Target, an MPN domain-containing protein from Lactobacillaceae: MMSNITVTNSGFQLRDVSVEFKAKSAVEVGNYLKHQIGRQLQERLIVMSLNSQLDVIASDTIAIGQISSIVVSPREVFQIALLNNASSIILAHNHPSGHLIPSQEDIALTQKLREVGQLLQVPVTDHFIVSTDDYYSFAENQFK

Starting design, a 78-residue minibinder: SEYAREERALIASLKAFLRSQERLIAYLENIRDDMIAQGYPDDNPLLMLVKDAIDFVKEVHAEVEQRKRMAQAELAKQ

Predicted starting complex, target first:
């Protein structure tokens, strides 16, 4: 049984996934992420894989722990994205402190993954930082 | 049968995906070769990134190739 690969009207999926969420706006994505990871006591970095219609088709945890103290490999991020047959990805992590301003490590990671995404033709469309109460979107703030 | 038709469609889709990944690898290899020809050193951060990208796209290709072979073997048993 080949449950990881299916053919649909929108193409094929290398994993047996379905639409989790339609990412229509930063507000809607931010609110979704607050409920998913905003209350976590440790930083959790996730990658959301999107199809060409900007539906979120998979969410995968990349790392648990402070971004400054862990190594985030572009290899892990983009192997998952390619195997999900993603057209693009969104990065997300929580700040348990509630401070939403990106750290220098957050900015550097985002830039590095954007460079790899451009090379692989799987762009990083946004990076969200969330807490229990609010979110920060890199795209809304035009990078820093 | 409908099952066999669906399996052939799946195999065709996997073949198309593999060809797209082969084109991506060739594109990345051209970037690597152009950077080397321009004199970028081996430890240049962008050149290292391109080389690493080539490696992990090849790993994805290998995994999908294996899945294609499994689907072909399953169809042959039908």
């Amino acid at each position: 049984m080949m449950s990881n690969i299916t053919v649909t009207n929108s193409g094929f999926q290398l994993r047996d996934v379905s639409v989790e969420f339609k990412a229509k706006s930063a507000v809607e994505v931010g609110n979704y992420l607050k409920h998913q990871i905003g209350r976590q006591l440790q930083e959790r970095l996730i990658v959301m894989s999107l199809n060409s219609q900007l539906d979120v088709i998979a969410s995968d945890t990349i790392a648990i722990g402070q971004i400054s103290s862990i190594v985030v490999s572009p290899r892990e991020v983009f192997q998952i994205a390619l195997l999900n047959n993603a057209s693009s990805i969104i990065l997300a992590h929580n700040h348990p402190s509630g401070h939403l301003i990106p750290s220098q490590e957050d900015i550097a990671l985002t830039q590095k993954l954007r460079e790899v995404g451009q090379l692989l033709q799987v762009p990083v469309t946004d990076h969200f930082i969330v807490s229990t109460d609010d979110y920060y979107s890199f795209a809304e703030n035009q990078f820093k | 049968s409908e099952y066999a038709r669906e399996e052939r469609a799946l195999i065709a889709s996997l073949k198309a995906f593999l060809r797209s990944q082969e084109r991506l690898i060739a594109y990345l290899e051209n970037i690597r070769d152009d950077m080397i020809a321009q004199g970028y050193p081996d430890d240049n951060p962008l050149l290292m990134l391109v080389k690493d990208a080539i490696d992990f796209v090849k790993e994805v290709h290998a995994e999908v190739e294996q899945r294609k072979r499994m689907a072909q073997a399953e169809l042959a048993k039908q």

The site lay mainly on target helices, where hydrophobic F78, L82, L83, V116, L119 and L120 sat alongside R75 and Q79. From helix 1 of the starting binder, L24 and L28 met the target's L119/L120 patch, and L14 touched target strand residue I5. On binder helix 2, L49, V50, F56 and V60 supplied further packing, while D52 and E59 formed salt bridges with target R75. All structures and outcomes here were predicted by computation, and none was checked in the laboratory.

## Trial 1: L28F

The helix 1 mutation L28F came out behind the starting design in the prediction. Leucine had rested against target L119 and L120, but with phenylalanine the binder could not be placed reliably. The ring may have been too bulky for this patch. The parent sequence, meaning the best design so far, stayed unchanged.

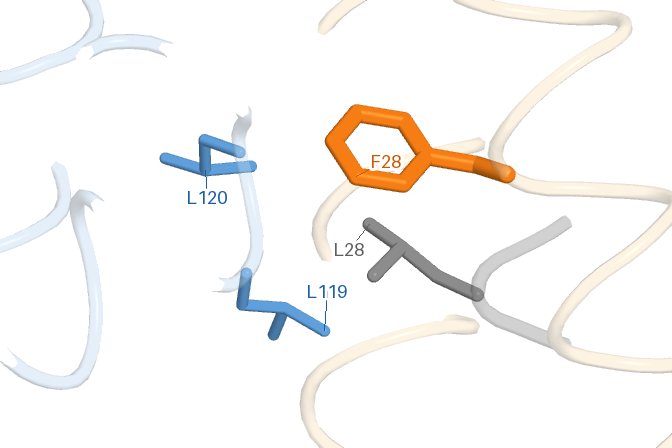
L28F beside target L119 and L120, with the old side chain gray, the new one orange and target residues blue. These views use one predicted model apiece and draw its polar contacts as dashes; a bond that most other predictions lack is treated as absent in the text.

## Trial 2: F17Q

F17Q, on helix 1, came out far ahead and became the parent sequence. Phenylalanine had only grazed target L82 and N85. Glutamine hydrogen-bonded to the backbone of target L82 and L83 and packed against loop residue N85, although binder L14 lost contact with target I5. A slimmer, flexible side chain probably suited this spot better than a ring.

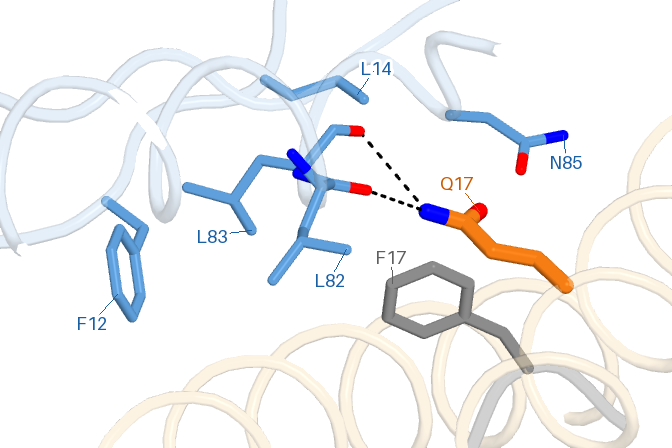
F17Q with target L82, L83 and N85.

## Trial 3: Q17Y

The prediction put Q17Y far behind the new parent sequence. Tyrosine kept the contacts with target N85 and the L82 backbone and reached target F12 and L14, but gave up the hydrogen bond to L83. The binder shifted, and its L49 left target L119. Accommodating the ring may have cost packing elsewhere.

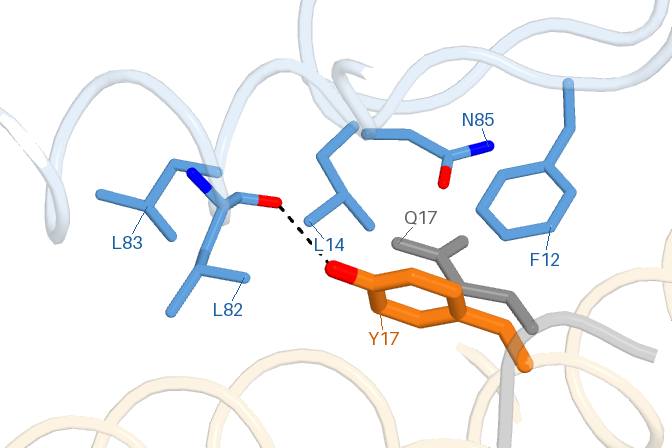
Q17Y among target F12, L14, L82, L83 and N85.

## Trial 4: F56Y

On helix 2, F56Y came out behind. Phenylalanine had contacted target R75, F78, Q79, L82 and L120, whereas tyrosine met Q79, L82 and L83 in a shifted pose. Binder Q17 exchanged its earlier contacts for a hydrogen bond to target N85. New contacts from binder Y27 to the target L119 backbone and from binder L28 to target L120 did not compensate. The added hydroxyl probably fitted poorly in these largely hydrophobic surroundings.

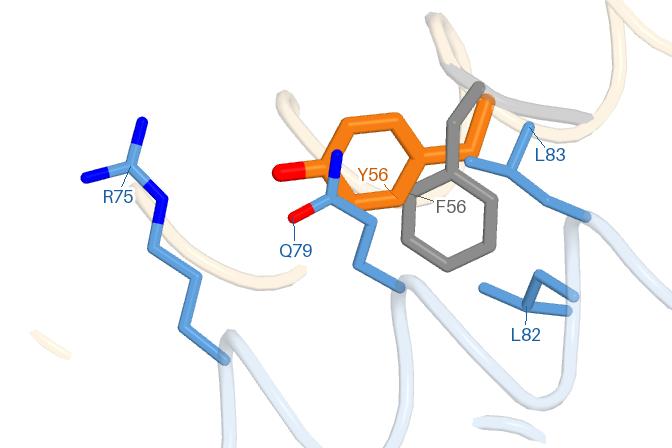
F56Y near target R75, Q79, L82 and L83, with the old binder overlaid on the new pose.

## Trial 5: V64Y

V64Y, further along helix 2, finished behind the parent sequence. Valine had scarcely reached target L83, while tyrosine packed against it and hydrogen-bonded to its backbone. However, binder Q17 lost its bonds to the target L82 and L83 backbone and turned to N85, suggesting that the new contact displaced existing ones.

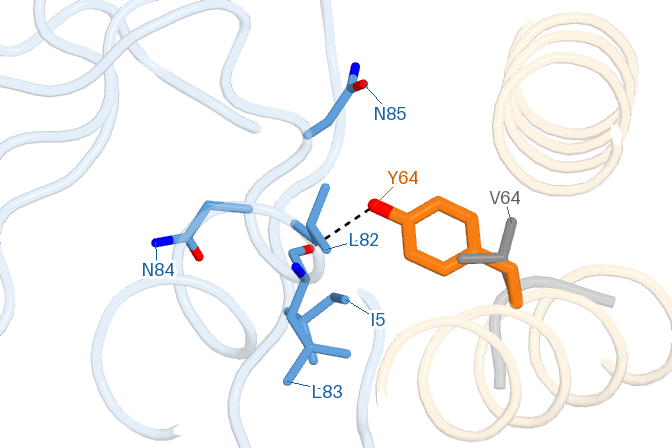
V64Y with target L82, L83 and N85.

## Trial 6: V64E

With V64E, the design fell far behind. Glutamate, like valine, only brushed target L83, yet the pose moved. The binder lost hydrogen bonds from Q17 to the target L82 backbone and from E59 to target Q79, along with V50's packing against target L119. An unpaired charge beside a leucine may have been unfavorable.

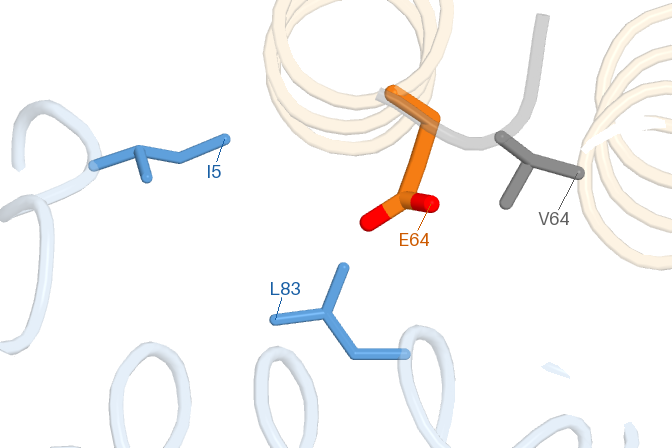
V64E near target I5 and L83.

## Trial 7: E6K and E7I

Together, E6K and E7I came out ahead, and both entered the parent sequence. These helix 1 glutamates had made little or no target contact. K6 now lay against target L14 and formed a salt bridge with D16, while I7 just skimmed target L14. Binder Y3 also gained packing with target L14, and binder L10 with target S3 and N4. Pairing lysine with aspartate plausibly helped, but neither mutation was tried alone.

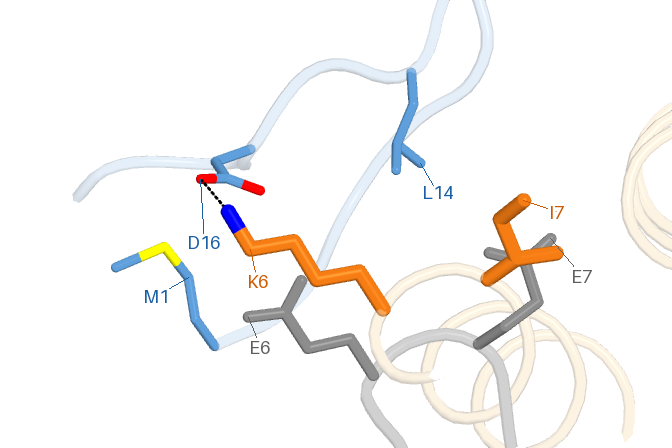
E6K and E7I with target M1, L14 and D16.

## Trial 8: Q17Y

Repeated on the updated parent sequence, Q17Y came out behind. Tyrosine packed against target L82 and N85 and kept the L82 backbone hydrogen bond, but lacked glutamine's bond to L83. Binder L10 also lost target S3. Again, an aromatic ring seemed a poor fit here.

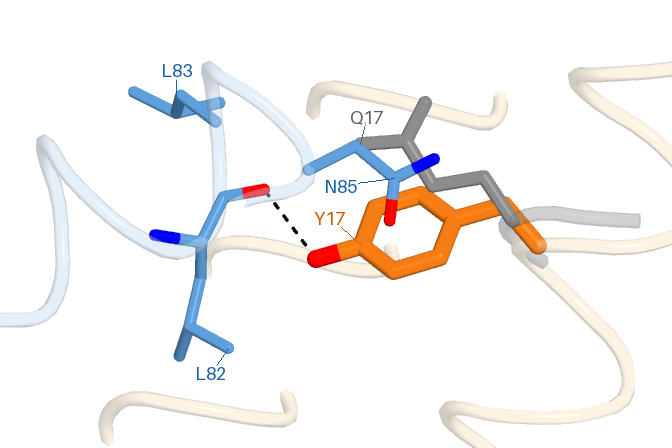
Q17Y beside target L82, L83 and N85.

## Trial 9: F56L

F56L moved ahead in the prediction and was carried forward. Leucine preserved the packing with target R75, F78, Q79 and L82, while giving up L120. The contacts alone did not explain the gain, though a smaller hydrophobic side chain may have settled more easily against this target helix.

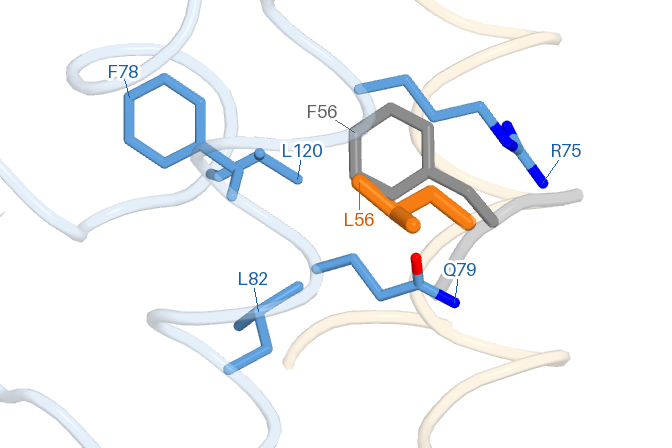
F56L among target R75, F78, Q79, L82 and L120.

## Trial 10: M70E

M70E, late in helix 2, came out about level with the parent sequence and was not kept. Methionine had packed against target strand residues V7 and F12, which glutamate hardly reached. That packing apparently contributed little.

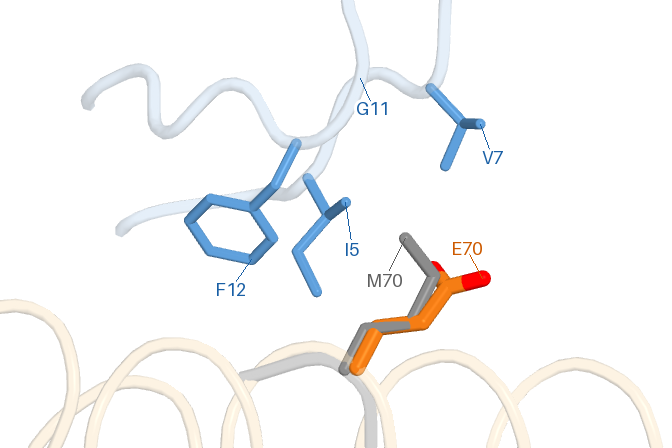
M70E near target V7 and F12.

## Trial 11: E63D

The prediction barely moved with E63D, so glutamate stayed. Either acid lay against target L83 from helix 2, and shortening the side chain preserved both charge and contact.

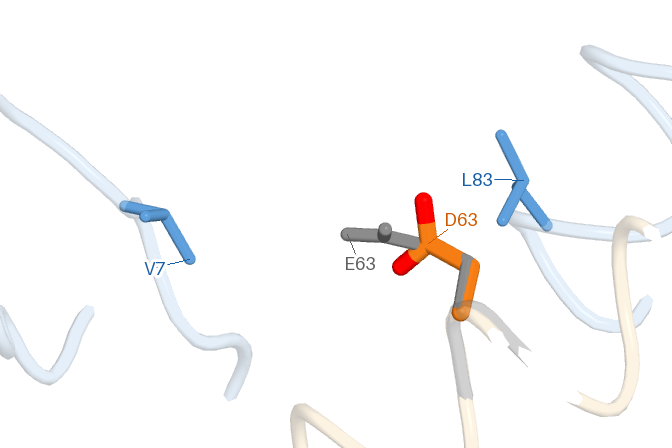
E63D with target V7 and L83.

## Trial 12: Y3E and Q21F

The helix 1 pair Y3E and Q21F roughly tied with the parent sequence and was set aside. Position 3 lost most of its contact with target L14, while position 21 went from grazing target L82 to packing against it. The effects may have cancelled, or both may have been small.

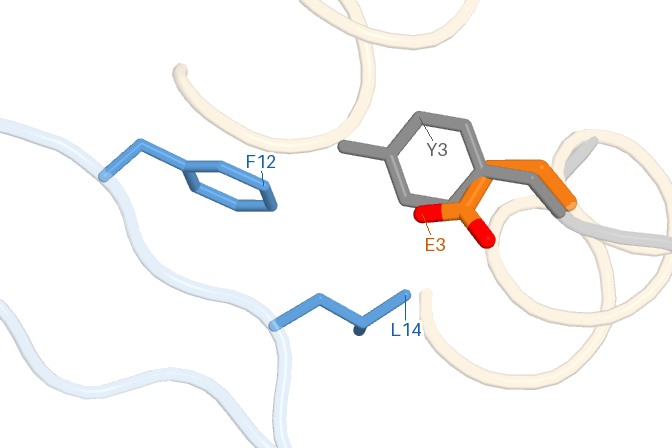
Y3E beside target F12 and L14.

## Trial 13: S13F and Y27T

Combining S13F and Y27T on helix 1 left the design neither ahead nor behind, and neither was retained. Serine had hardly touched target M2, whereas phenylalanine packed against M2 and N85. The shorter threonine largely gave up tyrosine's contact with target Q121, so this too may have been an even trade.

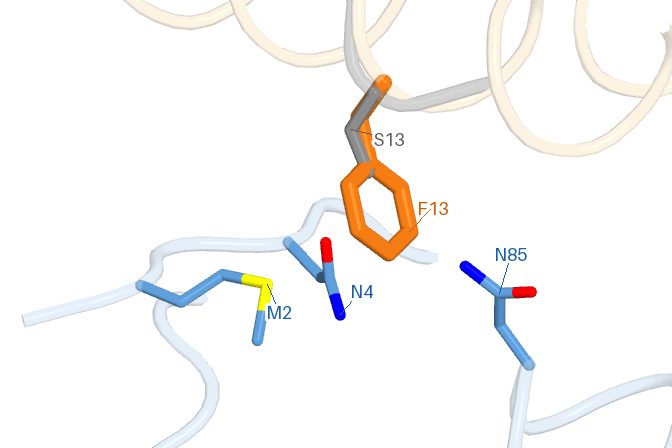
S13F with target M2, N4 and N85.

## Trial 14: I31N

I31N came out about even, leaving the parent sequence as it was. Both side chains only skimmed target L119 from helix 1, which probably explained why a polar replacement mattered so little.

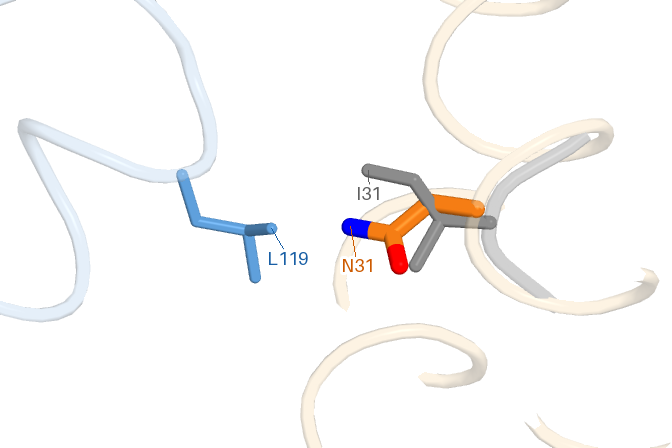
I31N near target L119.

## Trial 15: E63V

E63V also finished roughly level and was not adopted. Valine packed against target L83 as glutamate and aspartate had, suggesting that this position did not need a negative charge.

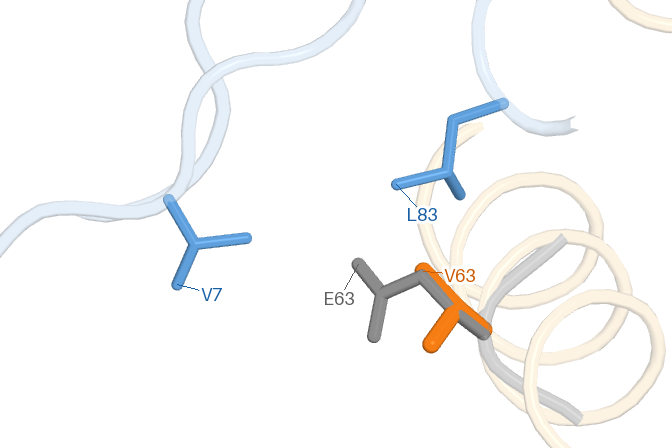
E63V with target V7 and L83.

## Trial 16: A71L

Near the end of helix 2, A71L made no clear difference to the prediction, and alanine remained. It already contacted target F12, and the larger leucine found no additional partner.

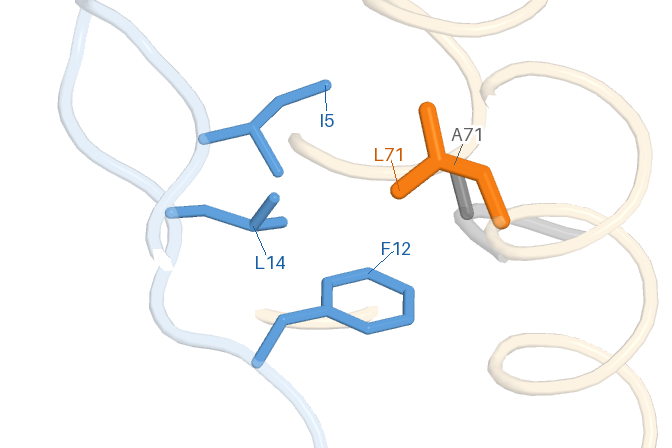
A71L beside target I5, F12 and L14.

## Trial 17: K6H and L56E

K6H with L56E came out far behind. Binder K6 had engaged target L14 and D16, and binder L56 had rested on target R75, F78, Q79 and L82, but the variant yielded no dependable pose. Mostly neutral histidine could have broken the salt bridge, and glutamate could have put a charge among hydrophobic residues. Their shares of the loss could not be separated.

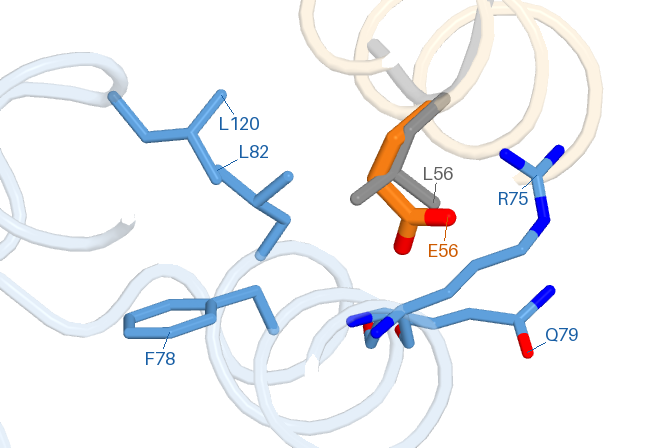
L56E near target R75, F78, Q79, L82 and L120, with the variant overlaid on the earlier design's pose.

## Trial 18: Q17L

Q17L ended about level with the parent sequence, which kept glutamine. Leucine maintained the packing against target N85 without hydrogen-bonding to the L82 and L83 backbone. Those bonds therefore seemed dispensable, and the earlier gain from F17Q may have owed more to removing the ring.

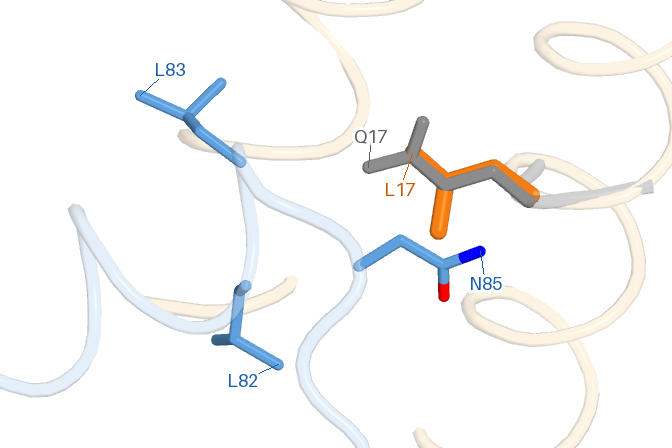
Q17L with target L82, L83 and N85.

## Trial 19: Q17R and V60A

The prediction placed Q17R with V60A far behind. Arginine reproduced glutamine's contacts with target L82, L83 and N85. On helix 2, valine had covered target Q79, L82 and L83, while alanine reached only L82. Lost packing was a plausible cause, but arginine's length and charge could also have contributed.

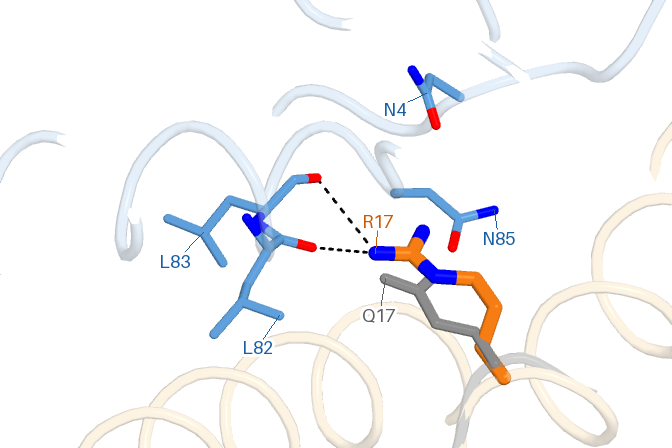
Q17R near target N4, L82, L83 and N85.

## The final design and what the target favored

The best design came from trial 9. It carried E6K, E7I, F17Q and F56L and came out far ahead of the start, with a confidently predicted interface.

Final sequence: SEYARKIRALIASLKAQLRSQERLIAYLENIRDDMIAQGYPDDNPLLMLVKDAIDLVKEVHAEVEQRKRMAQAELAKQ

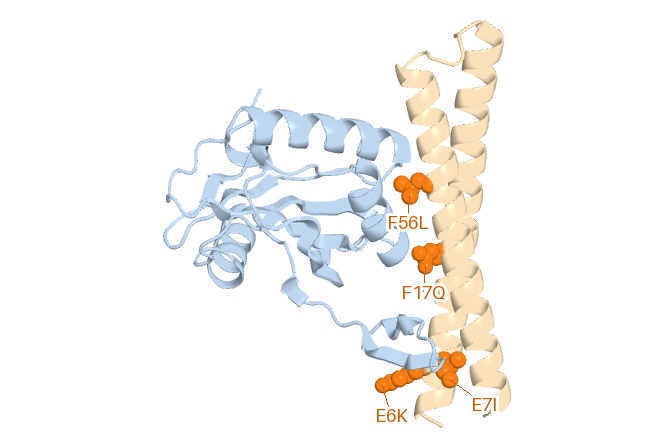
The final complex, with the target pale blue, the binder pale orange and side chains that differ from the start as orange spheres.

The predictions favored moderately sized hydrophobic side chains against the target helices: binder L56 and V60 along the stretch from target R75 to L83, and binder L28 at target L119. Binder L24, L49, V50 and A53 added packing around target L119 and L120, and binder E59 paired with target R75, though these were never varied. At binder position 17, glutamine or leucine suited the spot beside target N85. Lysine at 6 and isoleucine at 7 were favored as a pair, with the lysine reaching target D16.

The predictions argued against aromatic rings at binder positions 17, 28 and 56, against tyrosine or glutamate at 64, and against the combinations K6H with L56E and Q17R with V60A. Positions 31, 63, 70 and 71 tolerated the mutations tried. Overall, the modelled target favored side chains that fitted without displacing the rest of the binder's interface.